# Editing an antibody Fv against an XRE family transcriptional regulator

The target was an XRE family transcriptional regulator, or possibly one domain of it: MSEPEQLSLGAVIRDARKERGWSQTALGEKSGVSRPTIARVESDSDVTTATLAKIAEALGLTLELKGRG

The starting binder was an antibody Fv with heavy and light chains: VH: EVQLVQSGAEVKKPGSSVKVSCKASGGSFRDSVFSWVRQAPGQGLEWMGGIIPIFSLRNYAQKFQGRVTITADESTSTAYMELSSLRSEDTAVYYCARRDVSGSEGDYYSISWGQGTLVTVSS VL: NFMLTQPHSVSESPGKTVTISCTRSSGSIGDKYIYWYQQRPGSAPTTVIYRNDKRPSGVPDRFSGSIDSSSNSASLTISGLKTEDEADYYCQSSGRYLSPWVFGGGTKLTVL

Predicted complex (target, then binder):
Amino acid sequence: MSEPEQLSLGAVIRDARKERGWSQTALGEKSGVSRPTIARVESDSDVTTATLAKIAEALGLTLELKGRG
Amino acid sequence: EVQLVQSGAEVKKPGSSVKVSCKASGGSFRDSVFSWVRQAPGQGLEWMGGIIPIFSLRNYAQKFQGRVTITADESTSTAYMELSSLRSEDTAVYYCARRDVSGSEGDYYSISWGQGTLVTVSS
Amino acid sequence: NFMLTQPHSVSESPGKTVTISCTRSSGSIGDKYIYWYQQRPGSAPTTVIYRNDKRPSGVPDRFSGSIDSSSNSASLTISGLKTEDEADYYCQSSGRYLSPWVFGGGTKLTVL
């Protein structure tokens, strides 16, 4: 049974990690970020641009900051 | 009702670049995934990459990594795909496709397609 | 990485039922959603099935989708075939967000 899931950056990161078959520990090792930090990002807590950039790069994703509006 | 209107057909020389636009109307632009798919004459559908505008987060098919750039402009509700270093085998119809991923009820996970943009690469 | 395999062509008479298969090469068919697209000559694809078995508004209920875990495949079934159903049909496996889309090779349906 599928239910709608709210769009969040954490959900997108988790989906990308699972697509590669990686544990949170494995993503942490590949990105240079601790497993607890991966868990916080995936639950939409405490997100810095530097940390997100490391995670995105490890996942093969391209992240760009939007211009200030 | 979501509609996607793409820019018109283009004829390009080898080595040049093309940028195709996809203007969305209806629905939420930033809470969608916009994907680009191409189809060479007589061939099947080939995924090129996608973007989630709200995060400016993109993924590209490995085949196109380094040649494709996908962007989005929320102020005009328009997604873009730019393909560089064009070759004759890049002759294809290029489609944008949109899926609402905001979690709203209804047909939000269904995929809407643009009308396609023919790009012809010839000398 | 996996592939989706469809028959190259199928044919059937008006009023009959046809089933188009979409078989996944590795991993489980049920790991991701399956979409089905109809493409008439010279036209853009249109979605006839999303999320395995759901129809967008405006798609007739004679179109149905299903998943078979034992054969690791998805199927598009079209009953009460009409000549207007003659088209190419593509299956596609899609993750929720930015995962790569995987298309089947397409099936040409001829309605004789």
């Amino acid at each position: 049974m599928s239910e709608p899931e709210q769009l969040s950056l954490g959900a997108v990161i988790r989906d990308a990690r699972k697509e590669r078959g990686w544990s949170q520990t494995a993503l942490g090792e590949k990105s240079g970020v601790s497993r607890p930090t991966i868990a916080r990002v995936e639950s939409d807590s405490d997100v810095t641009t530097a940390t997100l950039a490391k995670i995105a790069e490890a996942l093969g994703l391209t992240l760009e900051l939007k211009g200030r509006g | 009702e979501v509609q996607l209107v793409q820019s018109g057909a283009e004829v390009k020389k080898p080595g040049s670049s093309v940028k195709v636009s996809c203007k969305a109307s209806g629905g939420s632009f930033r809470d969608s995934v916009f994907s680009w798919v191409r189809q060479a004459p007589g061939q099947g559908l080939e995924w090129m990459g996608g973007i989630i505008p709200i995060f400016s987060l993109r993924n590209y098919a490995q085949k196109f990594q380094g040649r494709v750039t996908i962007t989005a402009d929320e102020s005009t509700s328009t997604a873009y795909m730019e393909l560089s270093s064009l070759r004759s085998e890049d002759t294809a119809v290029y489609y944008c496709a949109r899926r609402d991923v905001s979690g709203s009820e209804g047909d939000y996970y269904s995929i809407s397609w643009g009308q396609g943009t023919l790009v012809t690469v010839s000398s | 990485n996996f592939m989706l395999t469809q028959p190259h062509s199928v044919s059937e008479s008006p009023g009959k039922t046809v089933t188009i298969s979409c078989t996944r090469s590795s991993g489980s068919i049920g790991d991701k959603y399956i979409y089905w697209y109809q493409q008439r000559p010279g036209s853009a694809p249109t979605t006839v099935i999303y999320r395995n078995d759901k129809r967008p508004s405006g798609v007739p209920d004679r179109f149905s989708g299903s998943i078979d875990s034992s054969s690791n495949s998805a199927s598009l079934t079209i009953s009460g075939l009409k000549t207007e159903d003659e088209a190419d049909y593509y299956c596609q496996s899609s993750g929720r967000y930015l995962s790569p889309w995987v298309f089947g090779g397409g099936t040409k349906l001829t309605v004789l």

None of these binders was made or assayed, so every structure and outcome is a prediction. Numbering runs sequentially along each chain, without an antibody numbering scheme.

The site had three parts. Target Leu7, Leu9, Val12, Leu61 and Leu63 formed a hydrophobic patch, initially covered by Ile52, Phe55 and Leu57 of the heavy chain's CDR-H2. Beside it, target Thr62 and Glu64 made backbone hydrogen bonds with the same loop. Target Asp15 and Glu19, on a helix, offered an acidic surface to the light chain.

## Trial 1: heavy Tyr108 to Phe, Tyr109 to Trp

Phenylalanine in place of heavy Tyr108 and tryptophan in place of heavy Tyr109 left predicted affinity about unchanged. In CDR-H3, Phe108 rested on target Pro4 as the tyrosine had, and Trp109 joined it there. The light chain also gained contacts with target Ser2 and Pro4. This extra contact brought no evident benefit, and the starting design remained the running best.

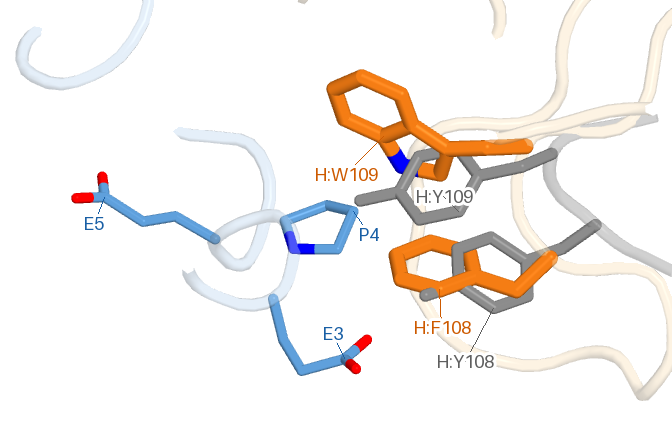
Heavy Tyr108 to Phe and Tyr109 to Trp near target Glu3, Pro4 and Glu5, with old side chains gray, new ones orange and target residues blue. Each close-up shows one of several predicted models, with close polar atoms joined by dashes; a bond that most other predictions lack is treated as absent in the text.

## Trial 2: heavy Leu57 to His, Arg58 to Gln

Histidine in place of heavy Leu57, with glutamine in place of heavy Arg58, was strongly disfavored by the calculation. Leu57 had sat against target Val12, Leu61 and Leu63, while Arg58 formed a salt bridge with target Glu64. The variant could not be placed reliably, perhaps because polar histidine suited the hydrophobic patch poorly.

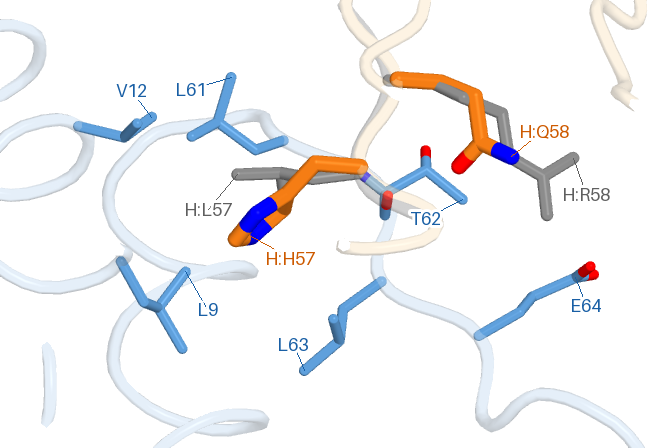
Heavy Leu57 to His and Arg58 to Gln, overlaid on the earlier pose near target Val12 and Leu61 through Glu64.

## Trial 3: heavy Gly103 to Lys, Glu105 to Lys

With lysine in place of both heavy Gly103 and heavy Glu105, predicted affinity increased. Neither CDR-H3 position touched the target steadily before or after, so direct contacts do not explain the gain. A more positive loop may have complemented nearby target Glu3 and Glu5. Both lysines were carried forward.

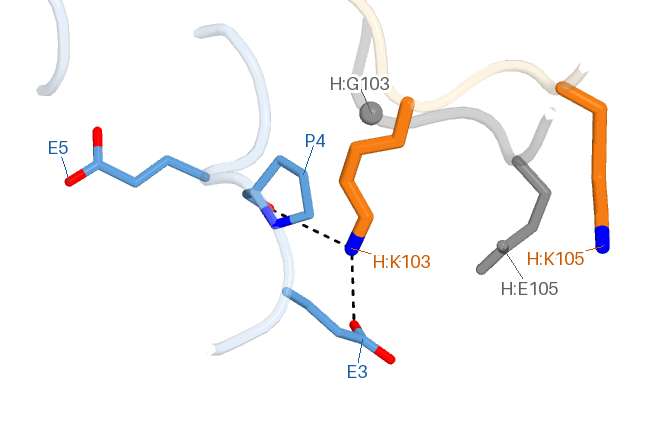
Heavy Gly103 to Lys and Glu105 to Lys, with target Glu3, Pro4 and Glu5.

## Trial 4: heavy Leu57 to Ser, Arg58 to Thr

Serine in place of heavy Leu57 and threonine in place of heavy Arg58 were predicted to destabilize the complex severely. No dependable binding arrangement emerged. Small, polar serine probably could not cover target Leu61 and Leu63 as leucine had, though its effect cannot be separated from the threonine's.

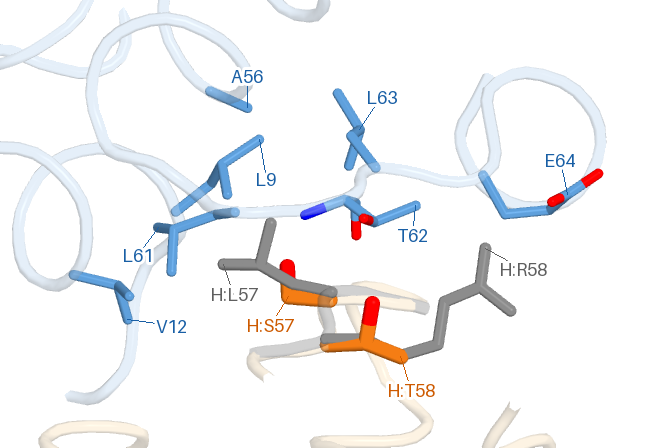
Heavy Leu57 to Ser and Arg58 to Thr, overlaid on the earlier pose near target Val12 and Leu61 through Glu64.

## Trial 5: heavy Phe55 to Met, light Tyr97 to His

Methionine in place of heavy Phe55 and histidine in place of light Tyr97 decreased predicted affinity. Methionine kept the contacts with target Leu7, Ser8 and Leu9 and added Val12. Histidine, in CDR-L3, lost target Leu7 but gained hydrogen bonds to Glu5, Gln6 and Asp15. Those bonds apparently did not make up for the two larger aromatic rings.

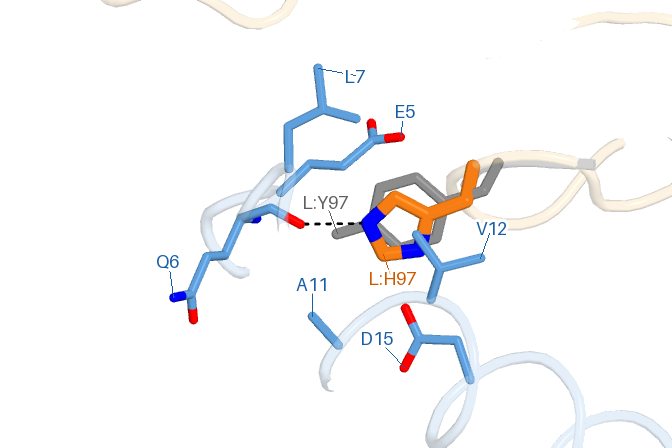
Light Tyr97 to His among target Glu5, Gln6, Leu7, Ala11, Val12 and Asp15.

## Trial 6: heavy Phe55 to Ser, Ser56 to Arg

With serine in place of heavy Phe55 and arginine in place of heavy Ser56, predicted affinity decreased sharply. Ser55 touched target Leu9 and Val12 but no longer reached Leu7 or Ser8. Arg56 preserved the backbone bond to target Glu64, while heavy Arg58 lost its salt bridge there. Removing a large ring from the hydrophobic patch was a plausible cause.

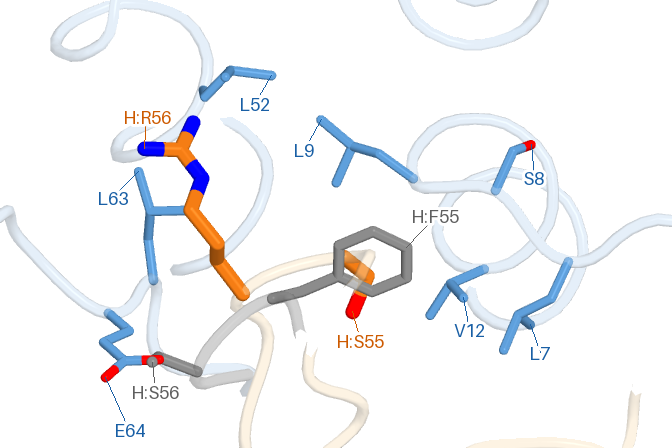
Heavy Phe55 to Ser and Ser56 to Arg, with target Leu7 through Leu9, Val12 and Glu64.

## Trial 7: heavy Arg58 to Ala, Ser102 to Gly

Alanine in place of heavy Arg58, together with glycine in place of heavy Ser102, was favored by the calculation. Alanine gave up the salt bridge to target Glu64 and the packing against Thr62, but kept the backbone bond to Thr62. Heavy Tyr60 now engaged both residues, and heavy Phe55 reached target Val12. Heavy position 102 had no lasting contact in either form. The salt bridge thus appeared dispensable, and both edits entered the running best.

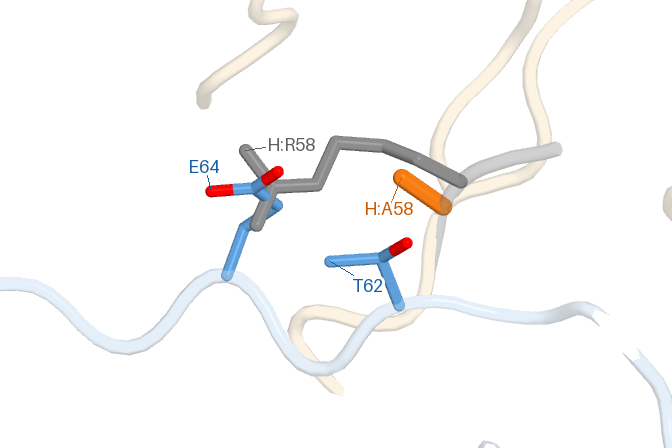
Heavy Arg58 to Ala beside target Thr62 and Glu64.

## Trial 8: heavy Leu57 to Tyr, light Lys32 to His

Tyrosine in place of heavy Leu57 and histidine in place of light Lys32 were predicted to destabilize the complex greatly. The leucine had contacted target Leu61 and Leu63, and the lysine had paired with target Glu19. The variant's position on the target was uncertain. Tyrosine may have been too bulky, and mostly neutral histidine would replace the charge poorly.

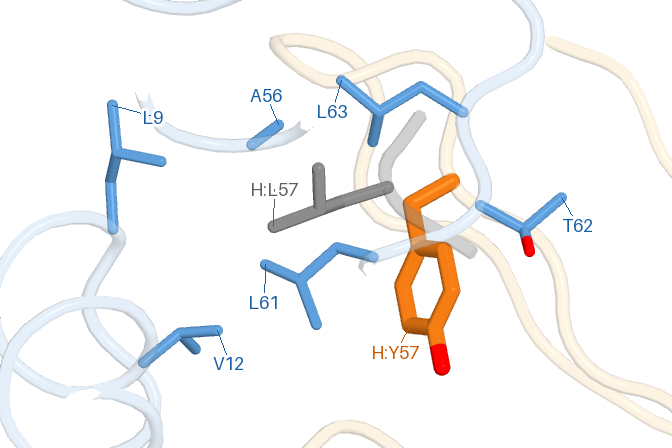
Heavy Leu57 to Tyr, with target Leu9, Val12, Leu61 and Leu63.

## Trial 9: light Lys32 to Leu, Arg96 to Tyr

Leucine in place of light Lys32 and tyrosine in place of light Arg96 were disfavored by the calculation. Leucine lost the CDR-L1 salt bridge to target Glu19. Tyrosine lay against target Pro4, whereas arginine had made a hydrogen bond to Ser2 and a salt bridge to Glu5. Removing positive charge opposite acidic residues probably hurt.

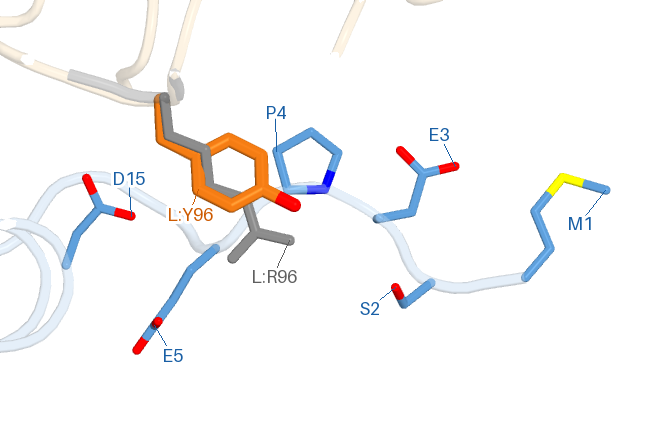
Light Arg96 to Tyr near target Met1 through Glu5 and Asp15.

## Trial 10: light Tyr33 to Phe, Arg96 to Gly

With phenylalanine in place of light Tyr33 and glycine in place of light Arg96, predicted affinity decreased. Tyr33 had touched target Met1 and hydrogen-bonded to the Ser2 backbone; phenylalanine, lacking the hydroxyl, held neither contact. Glycine lost arginine's bonds to target Ser2 and Glu5 and only grazed Asp15. Either edit could have loosened the hold on the target's N-terminus.

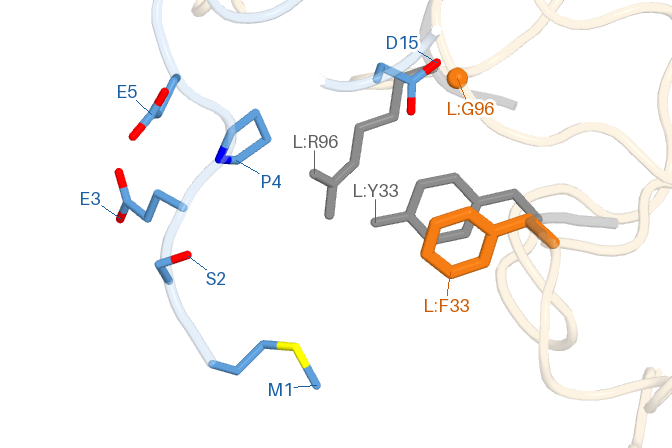
Light Tyr33 to Phe and Arg96 to Gly, with target Met1 through Glu5 and Asp15.

## Trial 11: heavy Ser56 to Thr, light Tyr97 to Glu

Threonine in place of heavy Ser56 and glutamate in place of light Tyr97 were heavily disfavored by the calculation. Ser56 had bonded to target Glu64 through its backbone, and Tyr97 had spanned target Leu7, Ala11, Val12 and Asp15. Without a trustworthy structure the cause is uncertain, but glutamate would both remove the ring and put negative charge near Asp15.

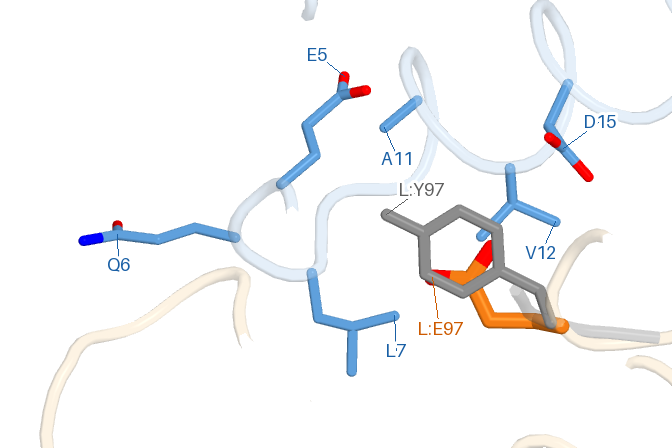
Light Tyr97 to Glu, overlaid on the earlier pose near target Leu7, Ala11, Val12 and Asp15.

## Trial 12: light Arg51 to Tyr, Tyr97 to Arg

Tyrosine in place of light Arg51 and arginine in place of light Tyr97 decreased predicted affinity. In CDR-L2, Tyr51 traded contact with target Pro4 for a hydrogen bond to Glu5. Arg97 kept tyrosine's neighbors and added a salt bridge to target Asp15. However, heavy Ile52 lost target Val12, and heavy Leu57 and light Leu98 lost target Leu61. The polar gains may have cost more valuable hydrophobic packing.

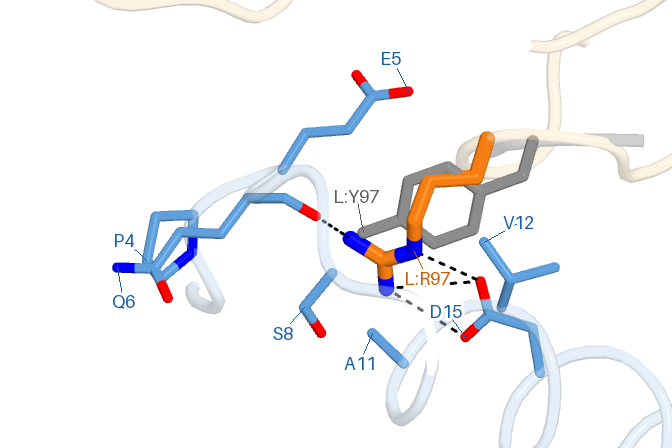
Light Tyr97 to Arg, with target Glu5, Gln6, Ala11, Val12 and Asp15.

## Trial 13: heavy Asp31 to Asn, Ala58 to Leu

Asparagine in place of heavy Asp31 and leucine in place of heavy Ala58 were predicted to stabilize the complex. Leucine retained the backbone bond to target Thr62 and settled against Thr62 and Glu64, as heavy Tyr60 lost its contacts there. Position 31, in CDR-H1, only brushed target Leu7 before and after. The new packing, the removal of a negative charge, or both may have helped. This variant became the running best.

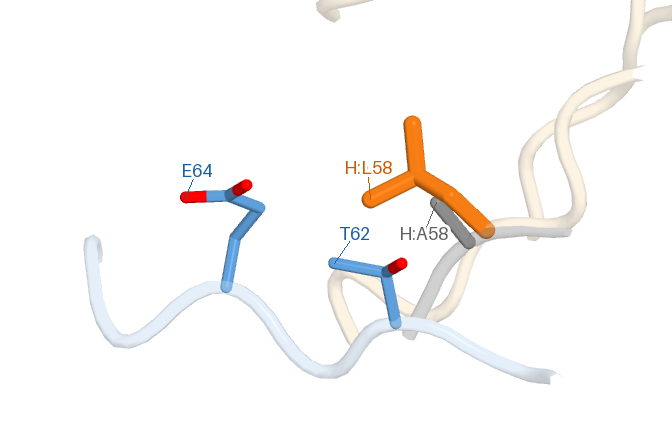
Heavy Ala58 to Leu beside target Thr62 and Glu64.

## Trial 14: heavy Gly102 to Trp, Tyr108 to Lys

Tryptophan in place of heavy Gly102, paired with lysine in place of heavy Tyr108, was disfavored by the calculation. Despite its size, tryptophan merely skimmed target Glu5, much as glycine had. Lysine lost tyrosine's faint contact with target Glu3 and Pro4. Such marginal contacts explain little of the result.

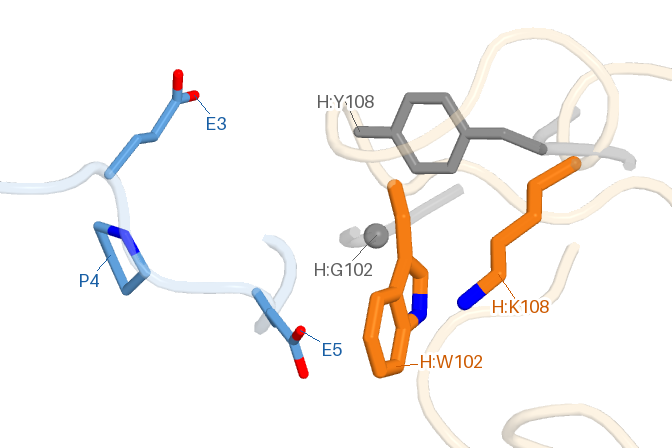
Heavy Gly102 to Trp and Tyr108 to Lys near target Glu3, Pro4 and Glu5.

## Trial 15: heavy Leu58 to Lys, light Arg96 to Tyr

With lysine in place of heavy Leu58 and tyrosine in place of light Arg96, predicted affinity decreased steeply. Lysine kept leucine's contacts and added a salt bridge to target Glu64. Arg96 had lightly touched several target residues, including Glu3, Asp15 and Glu19, while tyrosine brushed only Asp15. These changes do not explain so large a drop, although lost attraction to the acidic surface may have contributed.

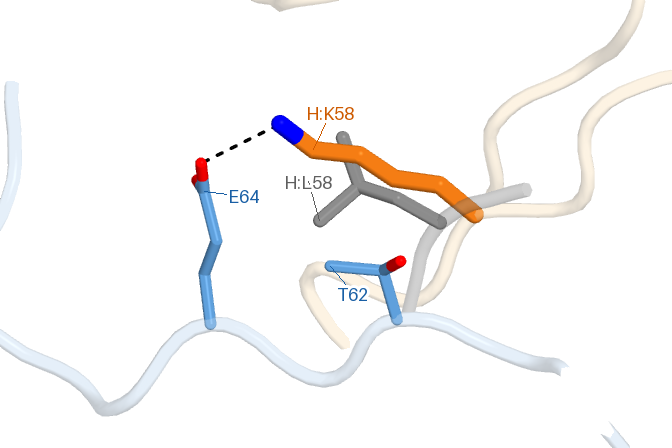
Heavy Leu58 to Lys beside target Thr62 and Glu64.

## Trial 16: heavy Asn59 to Met, light Ser99 to Lys

Methionine in place of heavy Asn59 and lysine in place of light Ser99 were predicted to destabilize the complex severely. Methionine lay against target Leu61, as asparagine had. Where serine had scarcely reached target Glu19, lysine formed salt bridges with both Asp15 and Glu19. The contacts leave this loss unexplained.

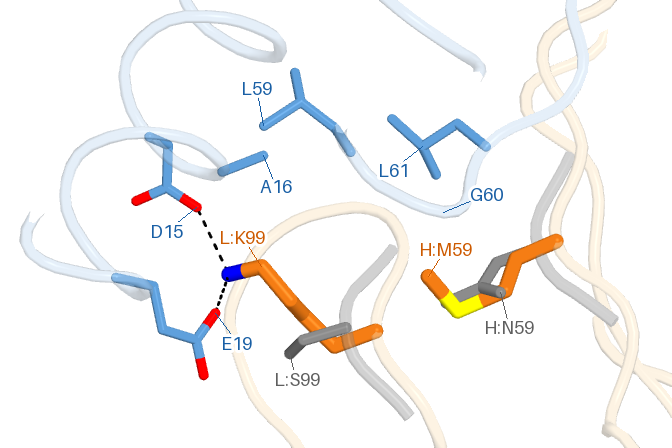
Heavy Asn59 to Met and light Ser99 to Lys, with target Asp15, Glu19 and Leu61.

## Trial 17: heavy Phe55 to Lys, Tyr109 to Lys

Lysine in place of both heavy Phe55 and heavy Tyr109 was strongly disfavored by the calculation. Lys55 retained target Leu9 but lost Leu7 and Ser8, and Lys109 lost a glancing contact with target Pro4. Swapping a ring for a charge at the hydrophobic patch was probably costly.

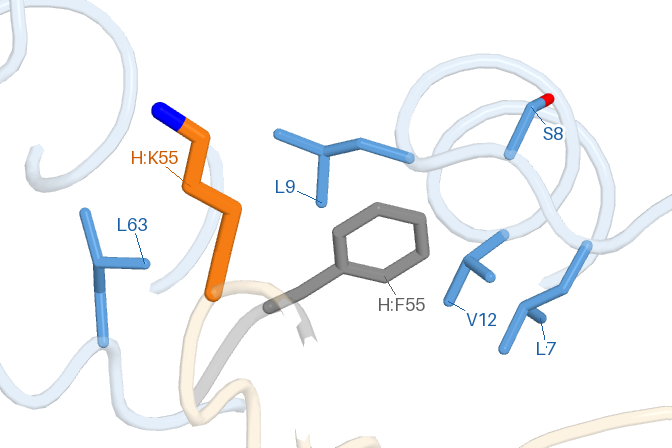
Heavy Phe55 to Lys, with target Leu7, Ser8, Leu9, Val12 and Leu63.

## The final design

The overall best design came from trial 13: VH: EVQLVQSGAEVKKPGSSVKVSCKASGGSFRNSVFSWVRQAPGQGLEWMGGIIPIFSLLNYAQKFQGRVTITADESTSTAYMELSSLRSEDTAVYYCARRDVGKSKGDYYSISWGQGTLVTVSS VL: NFMLTQPHSVSESPGKTVTISCTRSSGSIGDKYIYWYQQRPGSAPTTVIYRNDKRPSGVPDRFSGSIDSSSNSASLTISGLKTEDEADYYCQSSGRYLSPWVFGGGTKLTVL

Its heavy chain carried asparagine in place of Asp31, leucine in place of Arg58, glycine in place of Ser102, and lysine in place of Gly103 and Glu105. The light chain was unchanged. The calculation strongly favored this design over the start and modelled its interface with confidence.

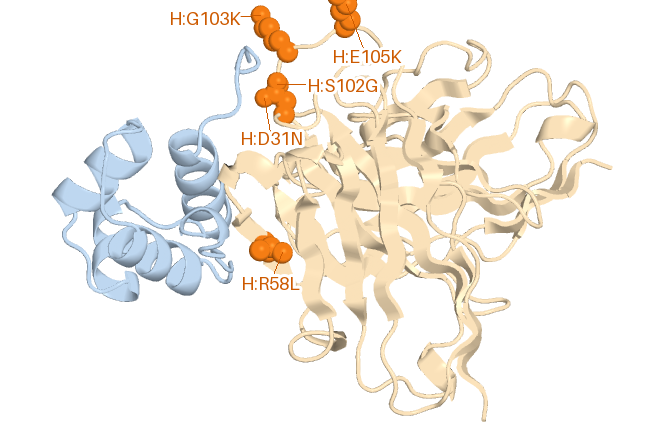
The whole final complex, with the target pale blue, the binder pale orange and side chains that differ from the start as orange spheres.

## What this target wants from a binder

The predictions favored a hydrophobic center: heavy Phe55 over target Leu7 through Leu9, heavy Leu57 against target Leu61 and Leu63, and light Tyr97 across target Leu7, Val12 and Asp15. Every variant that replaced one of these fared worse, though edits always came in pairs, so no single effect was isolated.

Alongside that center, heavy positions 56 and 58 made backbone bonds to target Glu64 and Thr62. The favored designs came to carry an uncharged side chain at heavy 58, ultimately leucine. They also had a more positive periphery, with lysines at heavy 103 and 105, and retained light Lys32 and Arg96.

The predictions argued against small polar or charged residues in the hydrophobic center, and against a bulkier ring at heavy 57. They also gave little reason to chase salt bridges: variants that added them at heavy 58, light 97 or light 99 were all disfavored.